Q: What is the target?

A: It is a KOW domain-containing protein from Dyadobacter, and the sequence used may cover just one domain of it.

Q: These are the starting sequences.

Target: MPQPELTGLQKRASRYIDKAISYKVRPGEVIEGYFSGFDEKNNERAVIQMSNAADTTTLPLMTVVNYFEGVDDEEVEGNP

Binder, an 83-residue minibinder: QKKKELAKAIKKLLPVGLKVVKNSKKYSPRFKRIFKRLTEEFKKNPDASSKRTRAALRFILRFLANSDAVPPERRRVARRLLQ

Predicted complex (target, then binder):
Amino acid sequence: MPQPELTGLQKRASRYIDKAISYKVRPGEVIEGYFSGFDEKNNERAVIQMSNAADTTTLPLMTVVNYFEGVDDEEVEGNP
Amino acid sequence: QKKKELAKAIKKLLPVGLKVVKNSKKYSPRFKRIFKRLTEEFKKNPDASSKRTRAALRFILRFLANSDAVPPERRRVARRLLQ
């Protein structure tokens, strides 16, 4: 059981584990996968299992939390 | 705007992805479970305007676009839908 020492941010993020994420890193580059857990080497990073199943990558944990809690609005932009 | 065409194309692609994942030993049980859940989540609520269902859809389409087990024509359709 590799998690007795979760930080507060990790505890907050746990509700979003196994949820799909589509995060635009920069124009033309999108990370599409699911939030699979926490980086064992850096407790401030989240592991994303890529949709190709073979690769993982990491993102700042706060970035992932903000994605799931926040929001939103990058797509729908504006107030229509 | 393209929702009608998108829904039609996606409807034909979802079974392909589920079959590829189900029939292969190279995917972990966790990956297979999550893939199936995301597919079901989209099917139950196919409103791609929500961030959640859109992320599920894009996960599935990206998987299809990059999977060698998916016929080339289907991979091209998936890639086009991602644009």
């Amino acid at each position: 059981m590799p998690q007795p020492e979760l930080t507060g941010l990790q505890k907050r993020a746990s509700r979003y584990i196994d949820k799909a994420i589509s995060y635009k890193v920069r124009p033309g580059e999108v990370i599409e996968g699911y939030f699979s857990g926490f980086d064992e080497k850096n407790n401030e990073r989240a592991v994303i299992q890529m949709s190709n199943a073979a690769d993982t990558t990491t993102l700042p944990l706060m970035t992932v939390v903000n994605y799931f809690e926040g929001v939103d609005d990058e797509e729908v932009e504006g107030n229509p | 705007q393209k929702k009608k065409e998108l829904a039609k194309a996606i409807k034909k692609l979802l079974p392909v992805g589920l079959k590829v994942v189900k029939n292969s030993k190279k995917y972990s049980p966790r990956f297979k479970r999550i893939f199936k859940r995301l597919t079901e989540e989209f099917k139950k609520n196919p409103d791609a305007s929500s961030k959640r269902t859109r992320a599920a859809l894009r996960f599935i389409l990206r998987f299809l676009a990059n999977s060698d087990a998916v016929p080339p024509e289907r991979r091209r359709v998936a890639r086009r839908l991602l644009q």

Where do they meet?

A: The site spans the target's strand residues D18 to S22, E32 to Y34, S36 and Q49, loop residues S51 and A53, and a patch around the helical Y67. The binder faces it mainly with helices 2 and 3. All structures and binding outcomes here are predictions, with no affinity measurements behind them.

Q: What do the binder mutations A48T and K51R do together?

A: The modelled interface improves, and this candidate becomes the running best. In helix 3, R51 keeps the lysine's hydrogen bond to the backbone of target Y67 and its packing against that residue, but loses contact with target V71. Loop position 48 has no lasting contact as alanine or threonine. The contacts don't explain the gain, and neither mutation can be credited alone.

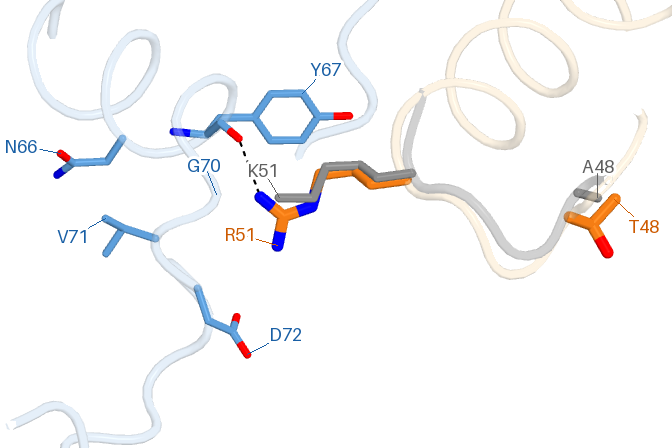
K51R and A48T near target Y67 and V71, with old side chains gray, new ones orange and target residues blue. Here and below, any dashes link polar atoms that lie close in one sampled model; a bond that most other predictions lack is treated as absent in the text.

Q: What about A55E, in helix 3?

A: It is predicted to bind much worse, with no reliable placement on the target. The binder's alanine rests against target A20 and I21. Glutamate probably brings too much bulk, as well as a charge, to that close nonpolar contact.

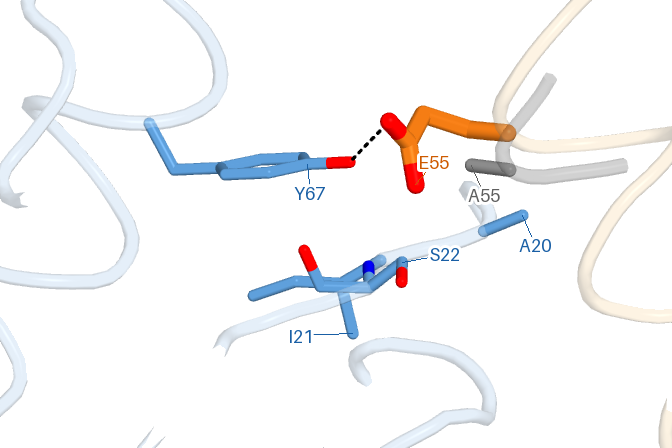
A55E with target A20, I21, S22 and Y67.

Q: How does F31L, in helix 2, fare?

A: The modelled interface deteriorates sharply, and no dependable binding arrangement emerges. The binder's phenylalanine lies against target Y34, Q49, S51 and A53. Leucine is also hydrophobic, but it probably cannot cover that surface as a broad, flat ring does.

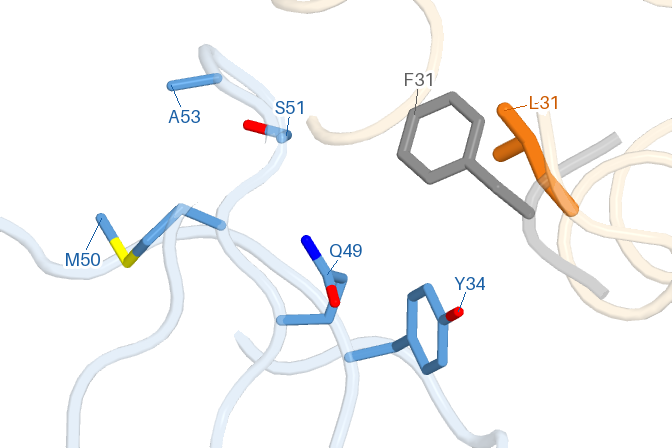
F31L with target Y34, Q49, S51 and A53.

Q: And Y27H combined with R30L?

A: This candidate is far less likely to bind, by the model, and its position on the target is uncertain. The binder's loop residue Y27 touches target A53. R30, in helix 2, forms a salt bridge with target D18, packs against target S36 and hydrogen-bonds to its backbone. Leucine's side chain can make neither polar interaction, a plausible cost, though the histidine may contribute too.

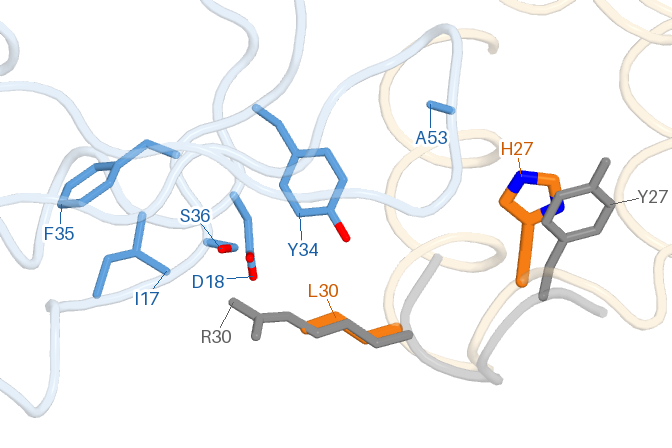
Y27H and R30L with target D18, S36 and A53.

Q: What happens with R62T, in helix 3?

A: Predicted binding is about the same, so the running best stands. Threonine gives up the arginine's salt bridge with target E32 but touches both E32 and S51, while the binder's F59 and F63 gain backbone hydrogen bonds with target S51. Either these compensate or the salt bridge is worth little.

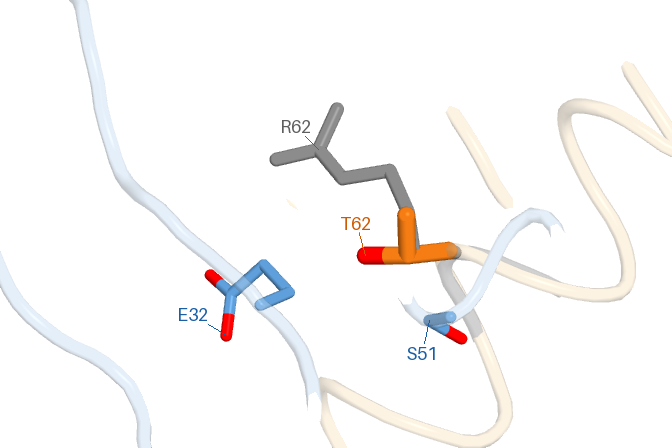
R62T with target E32 and S51.

Q: What does Y27I do?

A: It is predicted to stabilize the complex and becomes the new running best. Isoleucine sits against target A53, just as tyrosine does. A compact hydrophobic side chain may suit that alanine's methyl group, but the unchanged contact leaves the reason open.

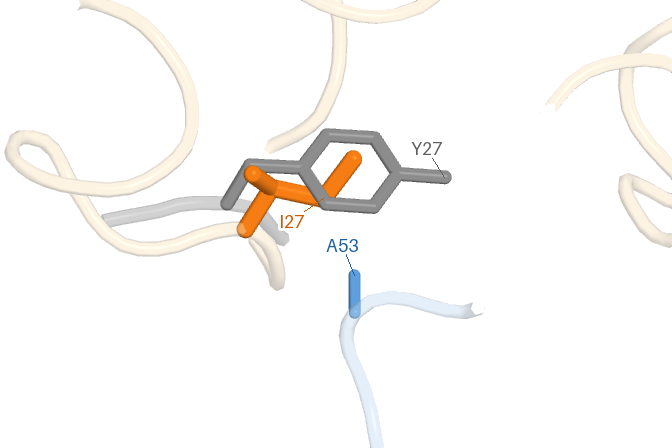
Y27I with target A53.

Q: How about F31R together with A56R?

A: The predicted effect is strongly negative, and the binder finds no convincing place on the target. A flexible, charged side chain replaces the ring that covers target Y34, Q49, S51 and A53. Another replaces helix 3's A56, which only grazes target A20. Losing the ring would fit the F31L result, but crowding at position 56 could also matter.

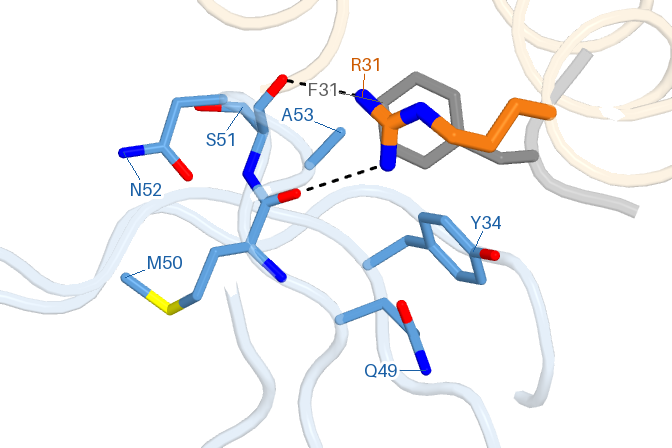
F31R with target Y34, Q49, S51 and A53.

Q: What is the outcome of R51Y?

A: It is predicted to destabilize the complex greatly. The tyrosine lies against target V71, E74 and E75, losing both the packing and the backbone hydrogen bond that arginine has with target Y67. Lysine makes those contacts too, which suggests that a long, flexible, positive donor suits this backbone better than a rigid ring.

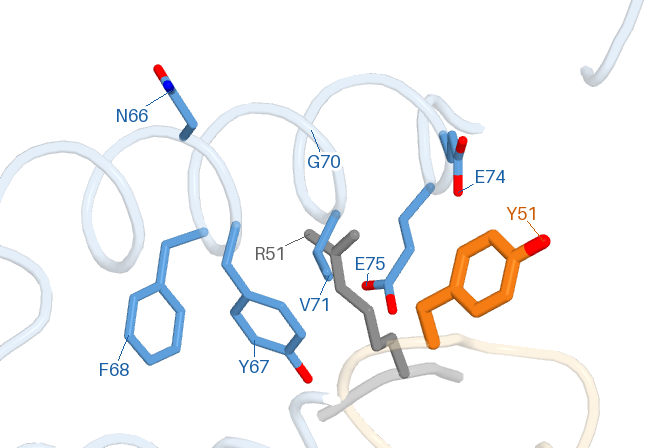
R51Y with target Y67, V71, E74 and E75.

Q: And I34V, in helix 2?

A: The predicted effect is essentially neutral, and the mutation is not kept. Valine touches target D18 and Y34 as isoleucine does. Both are branched and hydrophobic, and isoleucine's extra carbon seems to add little here.

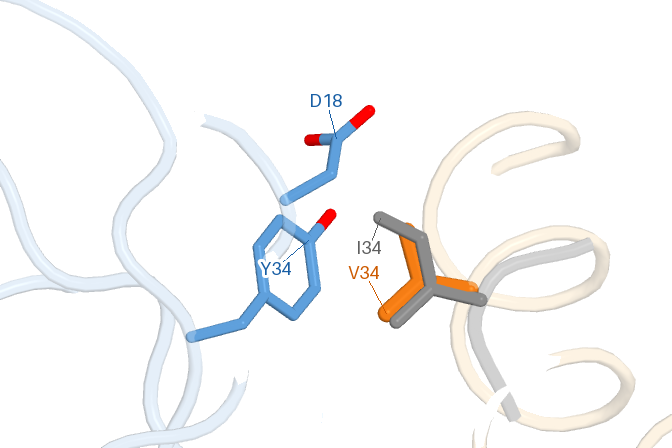
I34V with target D18 and Y34.

Q: What comes of pairing R51L with R58Y?

A: The candidate is predicted to bind far worse, with no trustworthy orientation. Leucine's side chain cannot hydrogen-bond to the backbone of target Y67. Tyrosine, also in helix 3, cannot replace the salt bridge between the binder's R58 and target E32. Either loss could be responsible, as could the removal of positive charge facing an acidic target.

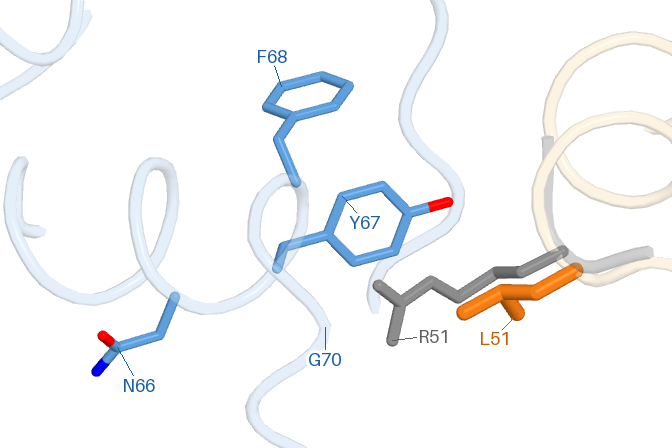
R51L, with the variant laid onto the earlier design's pose, near target N66, Y67, F68 and G70.

Q: What about R62A?

A: The modelled interface improves, making this the running best. Alanine touches target E32, without the arginine's salt bridge to it or contact with target S51. Together with the neutral threonine result, this suggests the bridge is dispensable, perhaps because the binder's R58 already pairs with E32. Alanine's small size and strong preference for helices might explain its edge over threonine.

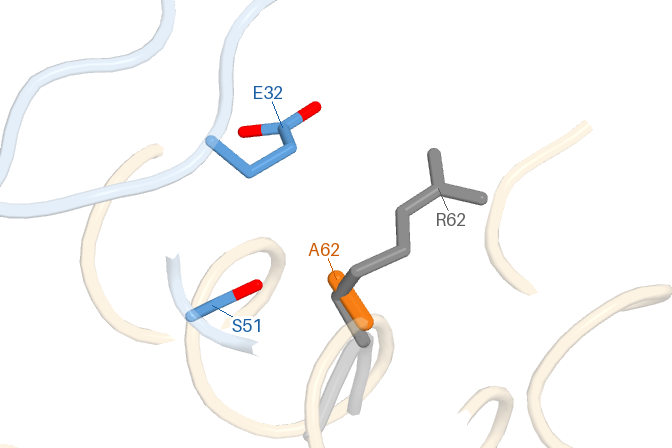
R62A with target E32 and S51.

Q: How does the loop mutation S49K fare?

A: Predicted binding hardly changes, and the serine stays. It has no persistent contact with the target, and lysine merely brushes target D73. Opposite charges meeting so loosely, probably surrounded by water, would be expected to add little.

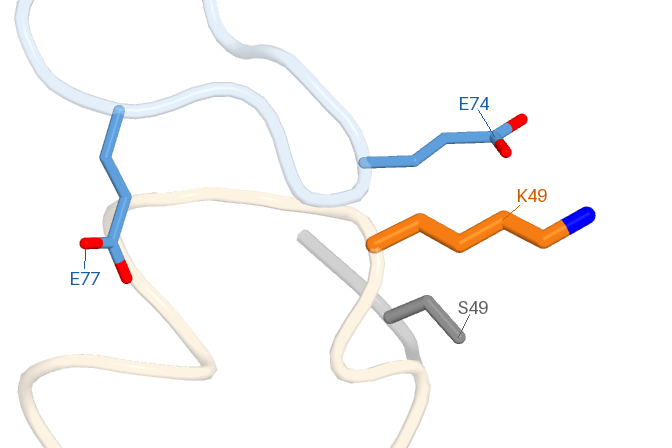
S49K near target E74 and E77.

Q: What does A55M do?

A: The candidate is much less likely to bind, by the model, which cannot place it reliably. Methionine is nonpolar, yet it fares badly where alanine fits against target A20 and I21, just as glutamate does. Size is the likely shared problem: a longer side chain would push helix 3 off the strand.

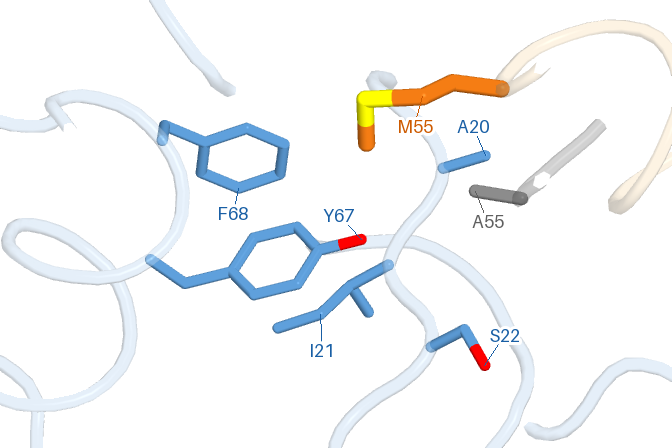
A55M with target A20, I21, S22 and Y67.

Q: What about I34V again, now that the binder carries A62?

A: The modelled interface is again about as good as that of the running best, which keeps its isoleucine. Valine preserves the contacts with target D18 and Y34, so the slightly smaller side chain appears tolerated in both backgrounds.

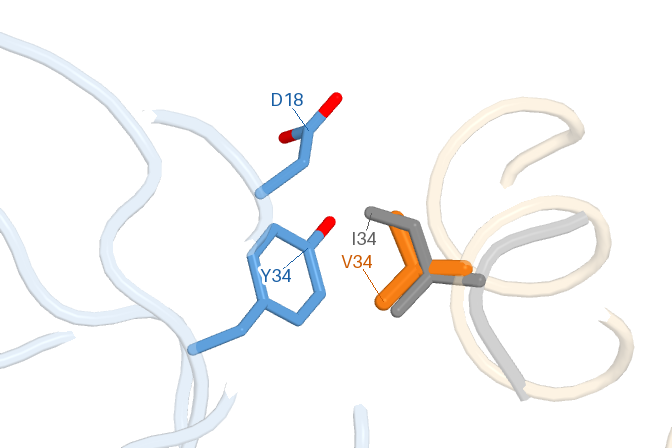
I34V with target D18 and Y34.

Q: And I34Y?

A: It is predicted to bind worse. The new tyrosine still touches target D18 and Y34, and adds hydrogen bonds to the backbone of target D18 and A20. However, the binder's F31 loses contact with target Y34, and its L38 with target A20. The binder's R37 also moves away from the like-charged target K19, which should help if anything. The larger ring probably disturbs neighbouring packing by more than its hydrogen bonds repay.

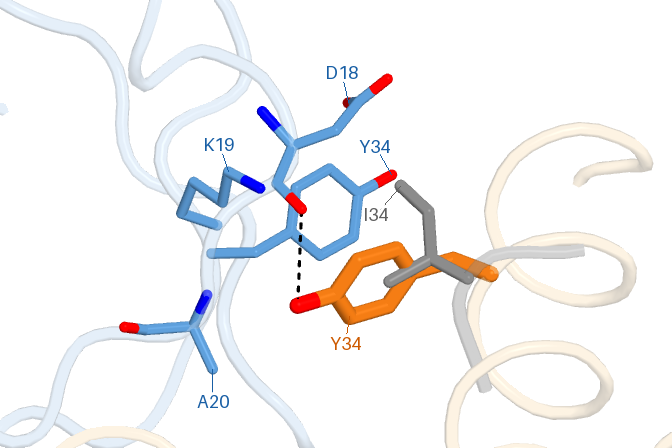
I34Y with target D18, K19, A20 and Y34.

Q: What happens with F59L, in helix 3?

A: The modelled interface deteriorates severely. Leucine keeps the phenylalanine's contacts with target G33 and S51 but no longer reaches target Y34. The binder's I27 also loses target A53, and its F31 loses target Q49 and S51, while its A55 gains a contact with target S22. The ring seems to fill the space over the glycine and hold the surrounding interface in position.

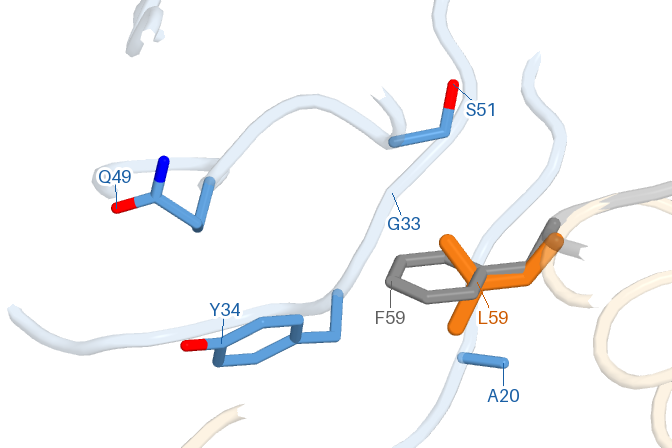
F59L with target G33, Y34, Q49 and S51.

Q: How about S49Y?

A: Predicted stability is largely unchanged, so the mutation is not carried forward. Neither serine nor tyrosine stays in contact with the target. As with lysine, this loop position seems too peripheral for its side chain to matter much.

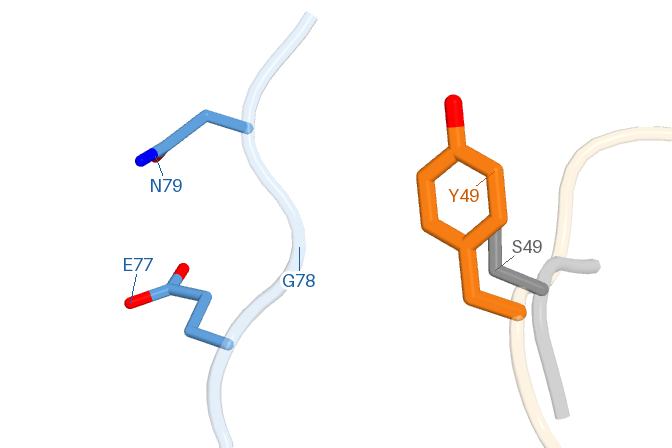
S49Y near target E77, G78 and N79.

Q: What do R52Y and F63L, both in helix 3, do together?

A: Their predicted effect is heavily negative. The binder's R52 has no regular target contact, whereas tyrosine packs against target F68 and hydrogen-bonds to its backbone. At position 63, phenylalanine rests on target S51 and leucine scarcely reaches it. The lost ring may outweigh the new contacts, but the tyrosine could itself be harmful, and this candidate cannot separate the two.

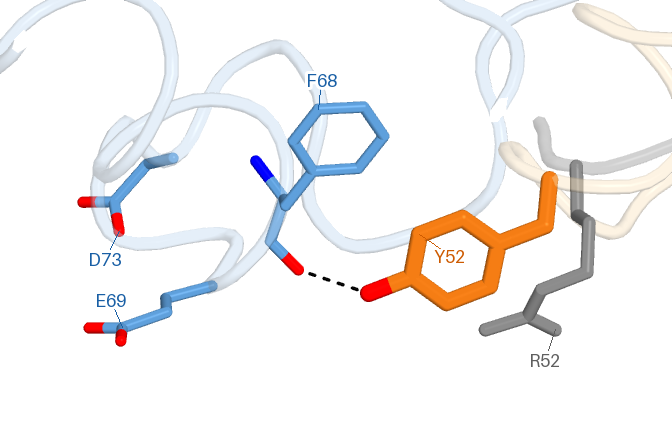
R52Y with target F68, E69 and D73.

Q: Which design is best overall?

A: The one carrying Y27I, A48T, K51R and R62A. It is predicted to bind far better than the start, and its modelled interface is a confident one.

Its sequence is: QKKKELAKAIKKLLPVGLKVVKNSKKISPRFKRIFKRLTEEFKKNPDTSSRRTRAALRFILAFLANSDAVPPERRRVARRLLQ

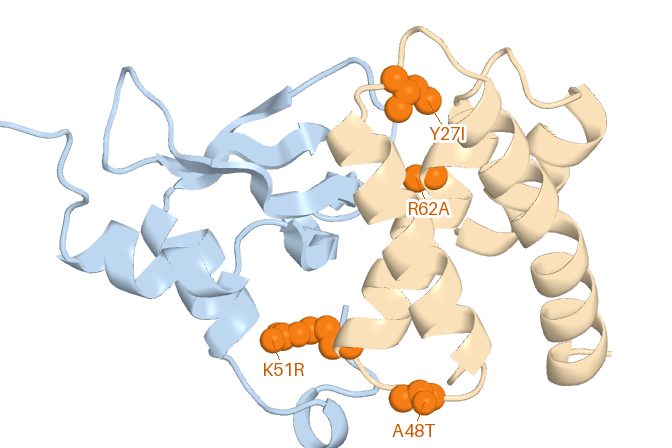
The whole final complex, with the target pale blue, the binder pale orange and side chains that differ from the start as orange spheres.

Q: What does this target want from a binder?

A: The predictions favor phenylalanine at binder positions 31 and 59, on either side of the contacts with target Y34 and S51. Leucine is a poor substitute at both. They favor alanine at 55, close against target A20 and I21, and isoleucine or valine at 34. Isoleucine is preferred to tyrosine at 27, and alanine to arginine or threonine at 62.

Around that packing, the favored design uses arginines: R51 for the backbone of target Y67, R30 for target D18 and S36, R37 for the backbone of target D18, and R58 for target E32 and, by a hydrogen bond, S22. Keeping R30, R58 and F63 looks prudent, though each is changed only alongside another mutation, and R37 is untested. Binder position 49 appears tolerant.

The predictions argue against bulk at binder position 55, tyrosine at 34 or 51, and gaining a hydrogen bond at the expense of the packing around it.